The starting design was an antibody Fv directed at a bacterial protein containing a HicB-like antitoxin domain, and it sat across the target's strands and adjoining loops using both VH and VL.

Target sequence: MFYTIKAMIYQGEESGFVAECVELPVVTQGATLDDVIRNLREALALHLEGEDLQALGFVARPPISVNFEMEPIYA

Starting design: VH: QVQLVQSGAEVKKPGASVKVSCKAFGYDSHDYIMHWVRQAPGQGLEWVGMILFGYGITNYAQKFQGRVTMTRDTSISTAYMELSRLRSDDTAVYYCARKDSHPPGFAIWGQGTMVTVSS VL: DIQMTQSPSSVSASVGDRVTIACRASESVDDVVNWYQQRPGKAPQLLIYAASNLASGVPSRFSGSGSGTDFTLTINSLQPEDFATYYCQQQLSRYKTFGGGTKLEIK

Modelled complex:
Amino acid sequence: MFYTIKAMIYQGEESGFVAECVELPVVTQGATLDDVIRNLREALALHLEGEDLQALGFVARPPISVNFEMEPIYA
Amino acid sequence: QVQLVQSGAEVKKPGASVKVSCKAFGYDSHDYIMHWVRQAPGQGLEWVGMILFGYGITNYAQKFQGRVTMTRDTSISTAYMELSRLRSDDTAVYYCARKDSHPPGFAIWGQGTMVTVSS
Amino acid sequence: DIQMTQSPSSVSASVGDRVTIACRASESVDDVVNWYQQRPGKAPQLLIYAASNLASGVPSRFSGSGSGTDFTLTINSLQPEDFATYYCQQQLSRYKTFGGGTKLEIK
């Protein structure tokens, strides 16, 4: 039973951000953190119109749980 | 359902480059990630990197940064991995792999491409 | 990178035995650990996803457990076709790292 939809956000190789879901086949990108978060929410909303989450092992209305990794500034 | 077919075996000299292709067959969208995994003879699996197929955005294991380039051609449903400045320890089978539509994990694998680097 | 450490590196067992293979992550990966079987000369095959879920077509003698950092794969009533190498993998971080593998030799 999955209680959340897990996603990861991290910086892309050259620039921008990547978002990918763990359990669902949803990936997106954005130029800024705000962009990628908005795009992830929109892509998930679109995907979920076509899915039966409970048949996929989720609770009825799972929240999104996002793991965010970013590079700090090192000297 | 979805099948991945890779290009044939390659023999290269040290210092050369190799480009392996991975063509997808079957019904699919372009909104997925293609991963590349290699395995040296008698050794374990090593994740090389990935490409967001629809967007062309890449993410490489730190060990391969600066030597690997992953690309794709959406018109022929094909992903590519190019490894440059080859060394003998790059000798390995190179696999493409991806998730199926639902479960995590790499459910769909290509047959593998043997790349041999020798003088 | 999150390191995945498998133990043992190899095991010999008889048909009908129960075998347990361990995988430890260097930091929490929640339940986002997958297990693969690789028979000699073949591509890996997904056995277990999300720590404990059987992939399609996988026999019920396989089971997985764990969360956080400690994970196990168990094979009950070992069969001759289970001779293979087994890999764990974490899929929570941007780098999808594999364990070093456990070679299962059937005696």

All the structures and binding outcomes here were predicted by computer, and none was measured. Numbering runs sequentially along each chain, with no antibody scheme applied. Binder residues carry a VH or VL label, and residues without one belong to the target.

On the strands, VH I33 lay against E20 and V27, while VH L52, VH Y55 and VH I57 of CDR-H2 covered V18, T28 and Q29. In CDR-H3, VH K99 hydrogen-bonded to the backbone of C21 and V22, VH P104 rested on V22, and VH H102 reached the helix residue L56. VL R94 lay along Y10, and salt bridges joined VL D31 to K6 and VL K96 to E20. Each trial made a mutation in the incumbent, meaning the best design up to that point, and was judged against it.

Trial 1 was VH H102R, and predicted binding was unchanged. The histidine had rested against L56, whereas the arginine only grazed the target loop from E23 to P25. A positive side chain near a glutamate might have formed a salt bridge, but none appeared, and the starting design remained the incumbent.

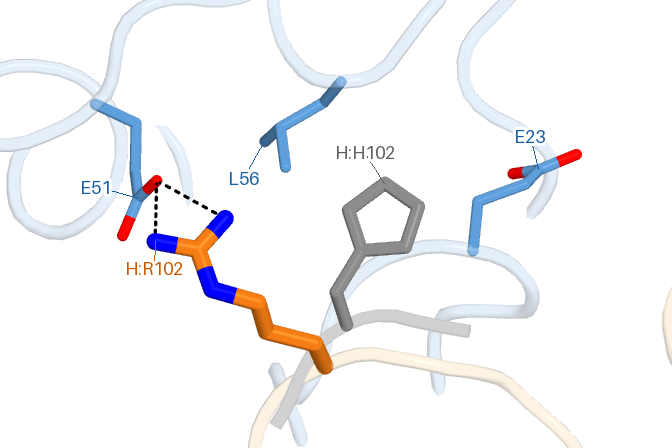
VH H102R beside target E23, E51 and L56, with the old side chain in gray, the new one in orange and the target's residues in blue. These views use one predicted model apiece and draw its polar contacts as dashes; a bond that most other predictions lack is treated as absent in the text.

In trial 2, VL R94Y scored about level with the incumbent. The tyrosine in CDR-L3 kept the contact with Y10 and added E69, but gave up the arginine's hydrogen bond to the Q11 backbone. Elsewhere, VH N59 picked up a bond to that backbone, while the salt bridge between VL K96 and E20 was lost. Gains and losses seem to have cancelled, and the mutation was not kept.

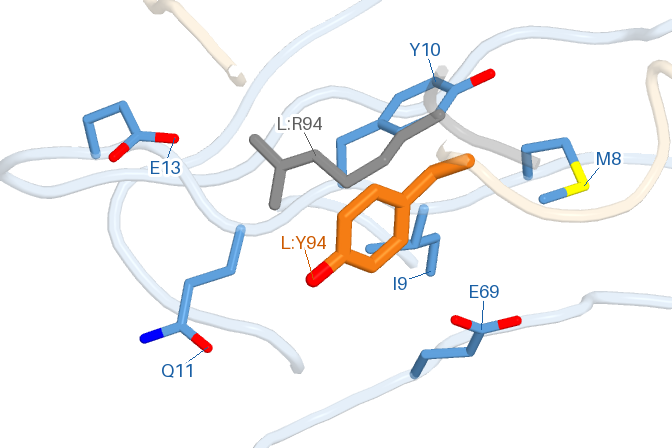
VL R94Y with target Y10, Q11, E13 and E69.

VH I33W, in trial 3, greatly reduced predicted binding. Isoleucine at this CDR-H1 position had fitted against E20 and V27, but with tryptophan the Fv could not be placed reliably on the target. The double ring may have been too bulky for the site, although there were no dependable contacts to check that against.

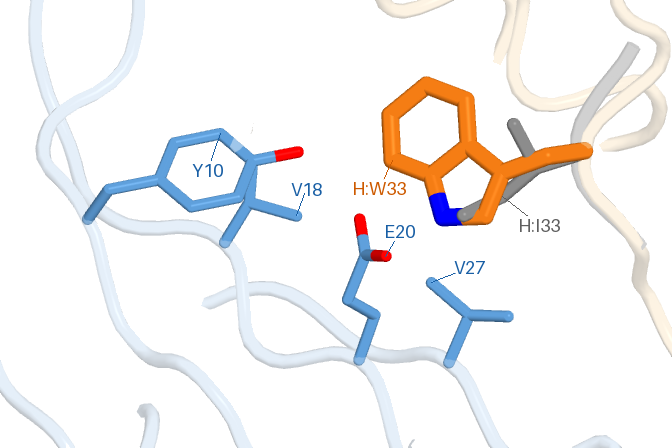
VH I33W with target Y10, V18, E20 and V27.

Trial 4, VH I33Y, greatly improved predicted binding. Where isoleucine had offered only nonpolar surface, tyrosine lay against P25 and V27 and hydrogen-bonded to the backbone of C21, L24 and V26. The Fv shifted as well: VH L52 moved from V18 to P25, VH I57 met V27, VH M50 met E20, and VH Y55 left T28 and Q29.

Loops often expose backbone groups that lack partners, and a tyrosine hydroxyl can both donate and accept hydrogen bonds. The likely advantage was a ring that held this hydroxyl at the right distance, something neither isoleucine nor tryptophan could supply. This variant became the incumbent.

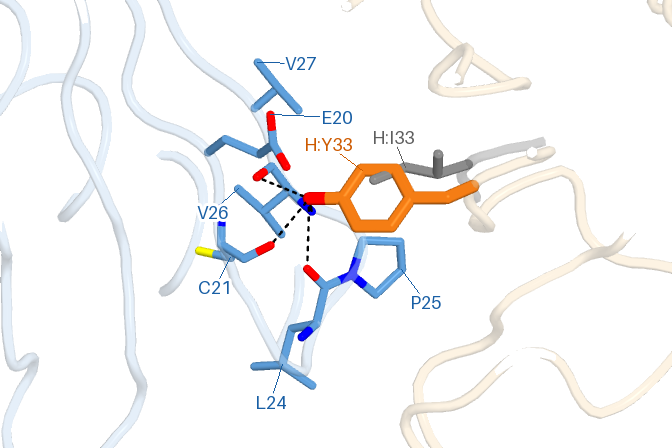
VH I33Y with target C21, L24, P25, V26 and V27, the old binder laid onto the new pose.

With VH H102W in trial 5, predicted binding was reduced. In the new incumbent the histidine both touched L56 and hydrogen-bonded to its backbone. Tryptophan kept the contact without the bond, and the contacts of VH P104 with E23 and VL Y49 with F2 also disappeared. A larger ring apparently could not make up for a well-placed polar atom, so the histidine stayed.

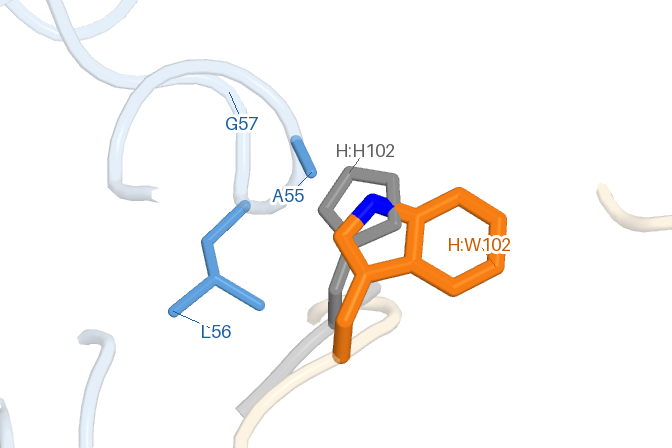
VH H102W with target A55, L56 and G57.

VL R94P scored below the incumbent in trial 6. Proline still met Y10, as arginine had, and also reached M8, but VH N59 exchanged its hydrogen bond to E20 for a contact with Y10. That lost bond, or the constraint proline puts on a loop's backbone, may have outweighed the added nonpolar contact.

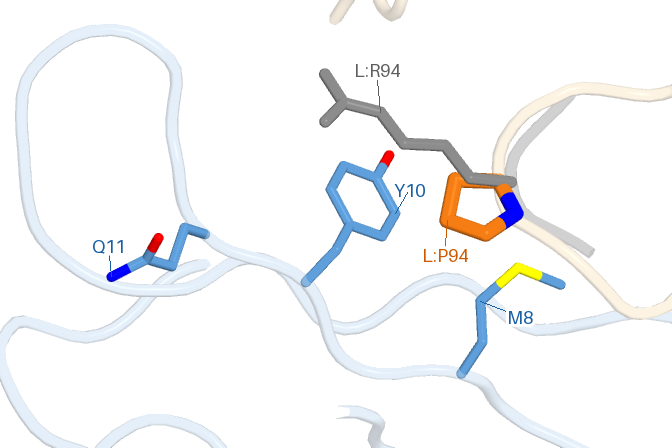
VL R94P with target M8, Y10 and Q11.

Trial 7 introduced VH P104V, which sharply reduced predicted binding. The proline in CDR-H3 had sat against F2 and E23, and valine retained only E23. The whole pose moved, so that VH Y33 lost its bonds to the C21 and L24 backbone and its contact with P25, turning instead toward Y10, V18 and E20. Valine is close to proline in size, which suggests that the ring's shape and rigidity helped to hold the Fv where the tyrosine could reach its loop.

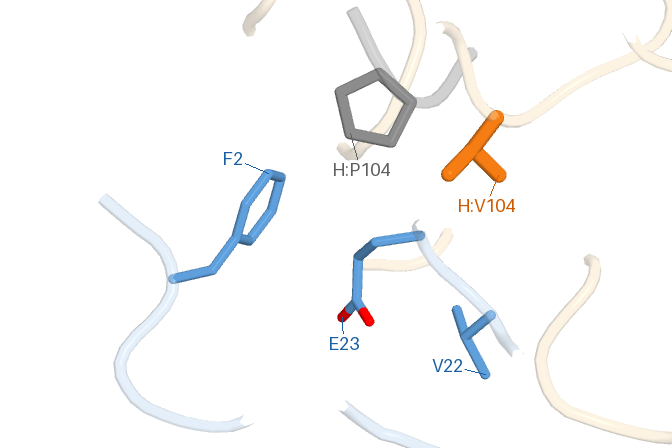
VH P104V with target F2, V22 and E23.

In trial 8, VH H102G scored far below the incumbent. Glycine removed the side chain at the position that had engaged L56, and no trustworthy bound arrangement emerged. The missing contact and a more flexible CDR-H3 are both plausible causes, and this variant could not separate them.

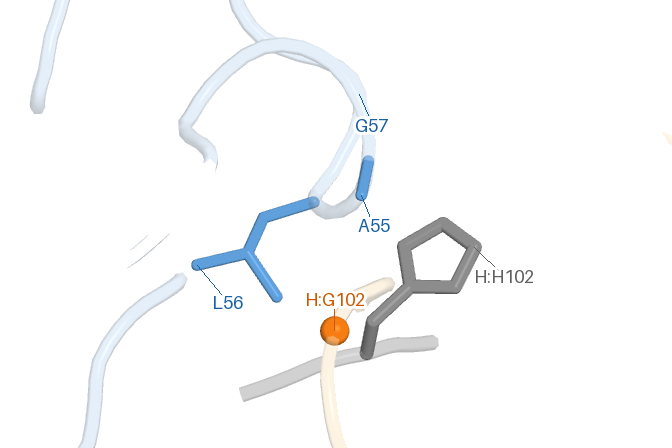
VH H102G laid onto the earlier design's pose, with target A55, L56 and G57.

Predicted binding was reduced by VH Y33L in trial 9. Leucine made none of the tyrosine's hydrogen bonds to the C21, L24 and V26 backbone, and it settled against E20 and V27 just as the original isoleucine had. The pose shifted too, taking VH L52 off P25 and VH I57 off V27. This supported the inference that nonpolar bulk alone did not account for the tyrosine's advantage.

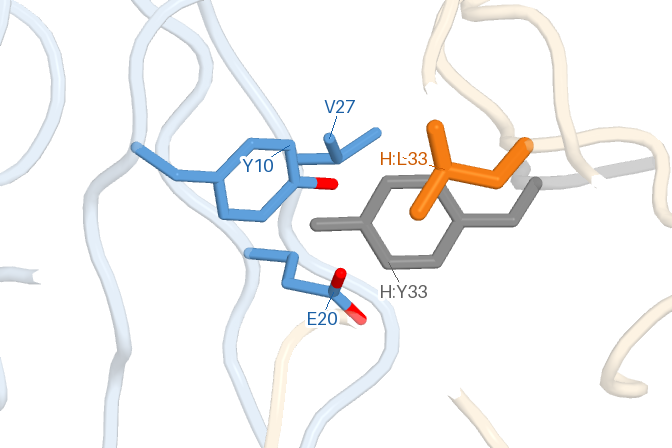
VH Y33L with target Y10, E20 and V27, the old binder laid onto the new pose.

Trial 10, VH D31A, left predicted binding essentially unchanged. The aspartate in CDR-H1 had leaned on the helix residue H47, while alanine made only glancing contact with H47 and P25. The rest of the interface held, so neither the charge nor the fuller contact seemed to contribute much. The incumbent kept its aspartate.

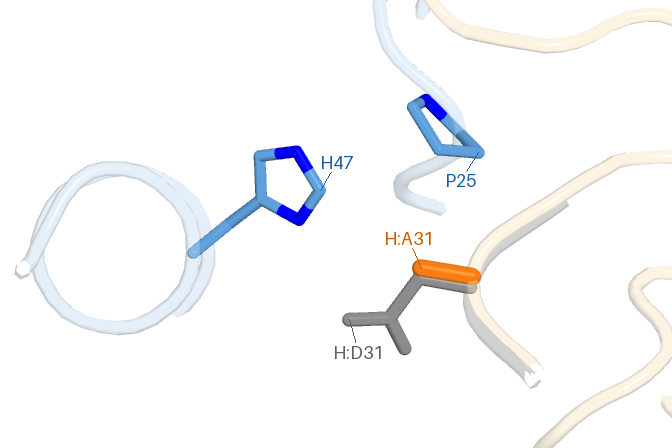
VH D31A with target P25 and H47.

VL R94F, in trial 11, scored far below the incumbent. Arginine had lain against Y10, and although phenylalanine might seem a natural partner for that ring, the variant gave no reliable pose from which to read a cause. The position may prefer a side chain with a polar end, since tyrosine had been tolerated. However, tyrosine was tested before VH I33Y moved the Fv, so the comparison did not isolate the hydroxyl.

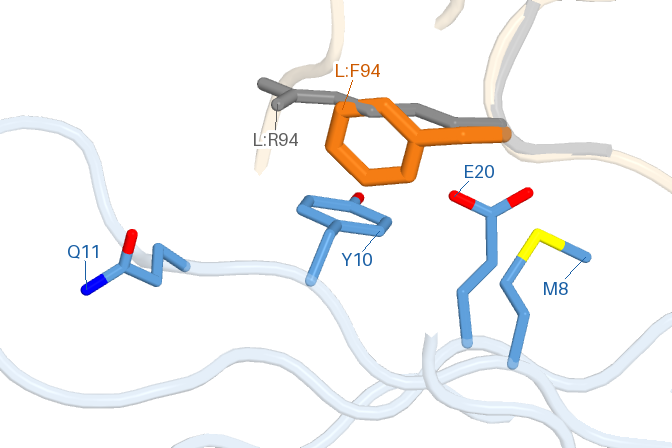
VL R94F laid onto the earlier design's pose, with target M8, Y10, Q11 and E20.

In trial 12, VH Y55N improved predicted binding. This CDR-H2 tyrosine had no consistent contact with the target in the incumbent, whereas the shorter asparagine hydrogen-bonded to the backbone of V27. Its neighbours gained contacts too, VH L52 with V26 and VH I57 with T28 and Q29, though VL Y49 lost F2. A small amide is well suited to pairing with exposed strand backbone, and it probably let CDR-H2 lie closer to the target. The mutation was carried forward alongside VH I33Y.

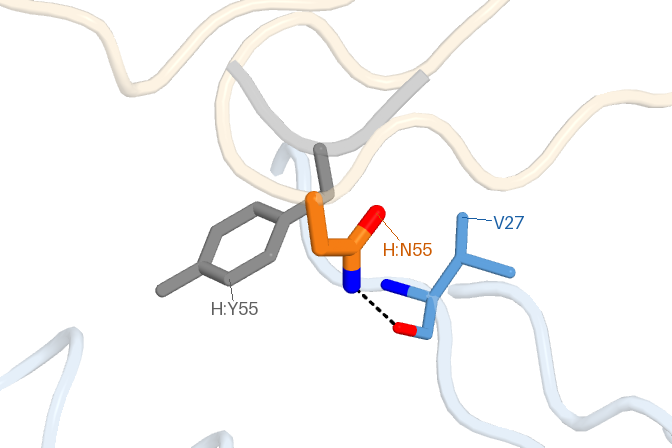
VH Y55N with target V27.

Trial 13 was VH P104T, and predicted binding was greatly reduced. Threonine only brushed V22 and E23, leaving the neighbouring VH P103 to take over the contacts with F2 and E23. Both VH D31 and VH S101 lost their hold on H47, and VH Y33 lost its nonpolar contact with L24. Polar and nonpolar replacements had now each disturbed contacts well beyond the mutated site, consistent with the proline setting the shape of CDR-H3.

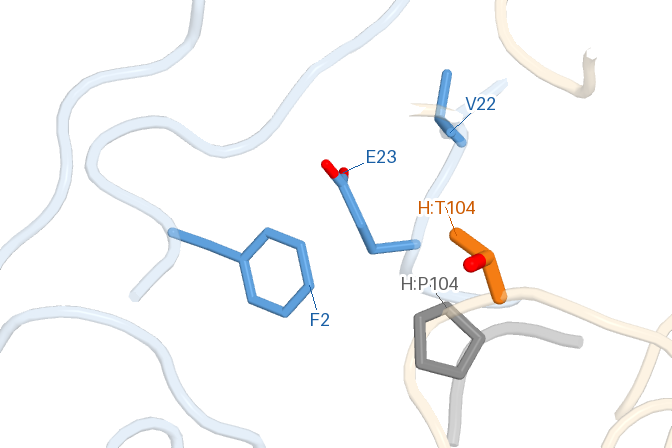
VH P104T with target F2, V22 and E23.

VL Q91Y made no appreciable difference to predicted binding in trial 14. The glutamine in CDR-L3 had been at the limit of contact with M8 and V22. Tyrosine reached V22 properly, but VL V32 lost its own contact with that residue. One partner for V22 appeared simply to have replaced another, and the mutation was not adopted.

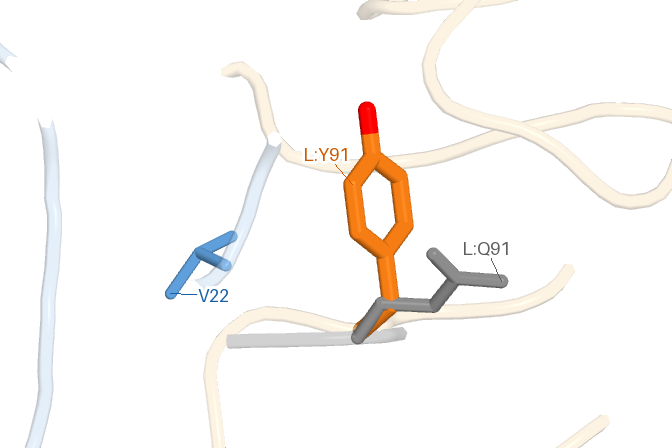
VL Q91Y with target V22.

In trial 15, VH K99Q scored above the incumbent. Glutamine at the base of CDR-H3 hydrogen-bonded to the V22 backbone, as lysine had. Elsewhere VH Y33 gained contact with V26 and VL V32 lost V22, so the contacts did not clearly explain the gain. One possibility is that a neutral amide made the bond at a lower cost, because a charged amine is harder to strip of water. This variant became the incumbent.

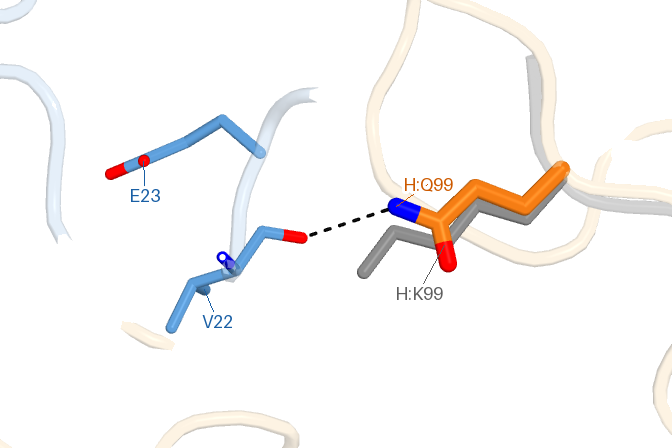
VH K99Q with target V22 and E23.

Trial 16, VL D30S, strongly reduced predicted binding. The aspartate in CDR-L1 had made only marginal contact with K6, yet the serine variant could not be placed with confidence. So slight a contact does not explain so large a change. Longer-range attraction to the lysine, or an effect on the shape of CDR-L1, may have been involved.

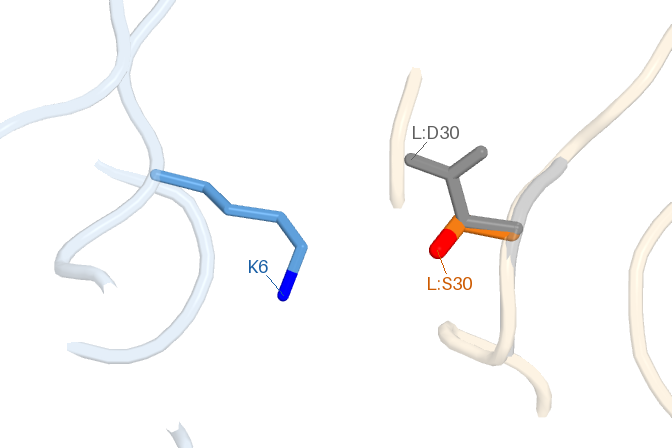
VL D30S laid onto the earlier design's pose, with target K6.

The best design overall was VH I33Y/Y55N/K99Q with VL unaltered. It scored far above the starting design, and its interface was predicted with confidence.

Final design: VH: QVQLVQSGAEVKKPGASVKVSCKAFGYDSHDYYMHWVRQAPGQGLEWVGMILFGNGITNYAQKFQGRVTMTRDTSISTAYMELSRLRSDDTAVYYCARQDSHPPGFAIWGQGTMVTVSS VL: DIQMTQSPSSVSASVGDRVTIACRASESVDDVVNWYQQRPGKAPQLLIYAASNLASGVPSRFSGSGSGTDFTLTINSLQPEDFATYYCQQQLSRYKTFGGGTKLEIK

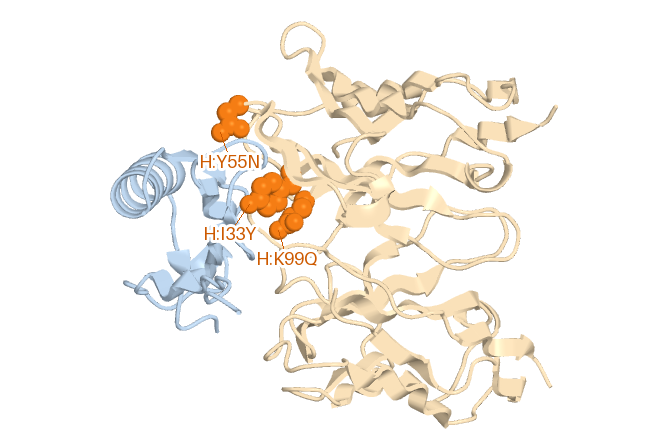
The whole final complex, with the target in pale blue, the binder in pale orange and the side chains of VH I33Y/Y55N/K99Q as orange spheres.

For this target, the predictions favored a binder that met the exposed backbone from C21 to V27 with neutral hydrogen-bonding side chains. The largest gain came from tyrosine at VH 33, which bonded to C21, L24 and V26 while lying against P25 and V27. Asparagine at VH 55 and glutamine at VH 99 bonded to the backbone of V27 and V22 respectively, and the nonpolar VH L52 and VH I57 covered the stretch from P25 to Q29.

Around that centre, they favored keeping proline at VH 104 against F2 and E23, histidine at VH 102 against L56, arginine at VL 94 along Y10, and aspartate at VL 30 near K6. The final interface also paired E20 with VL K96 and VH N59, though neither was tested by mutation. VH 31 and VL 91 each tolerated the one substitution tried, without benefit.

The changes to avoid were tryptophan or an aliphatic side chain at VH 33, valine or threonine at VH 104, tryptophan or glycine at VH 102, proline or phenylalanine at VL 94, and serine at VL 30. Extra bulk alone did not improve predicted binding, and every mutation that did placed an uncharged polar group against the target's backbone.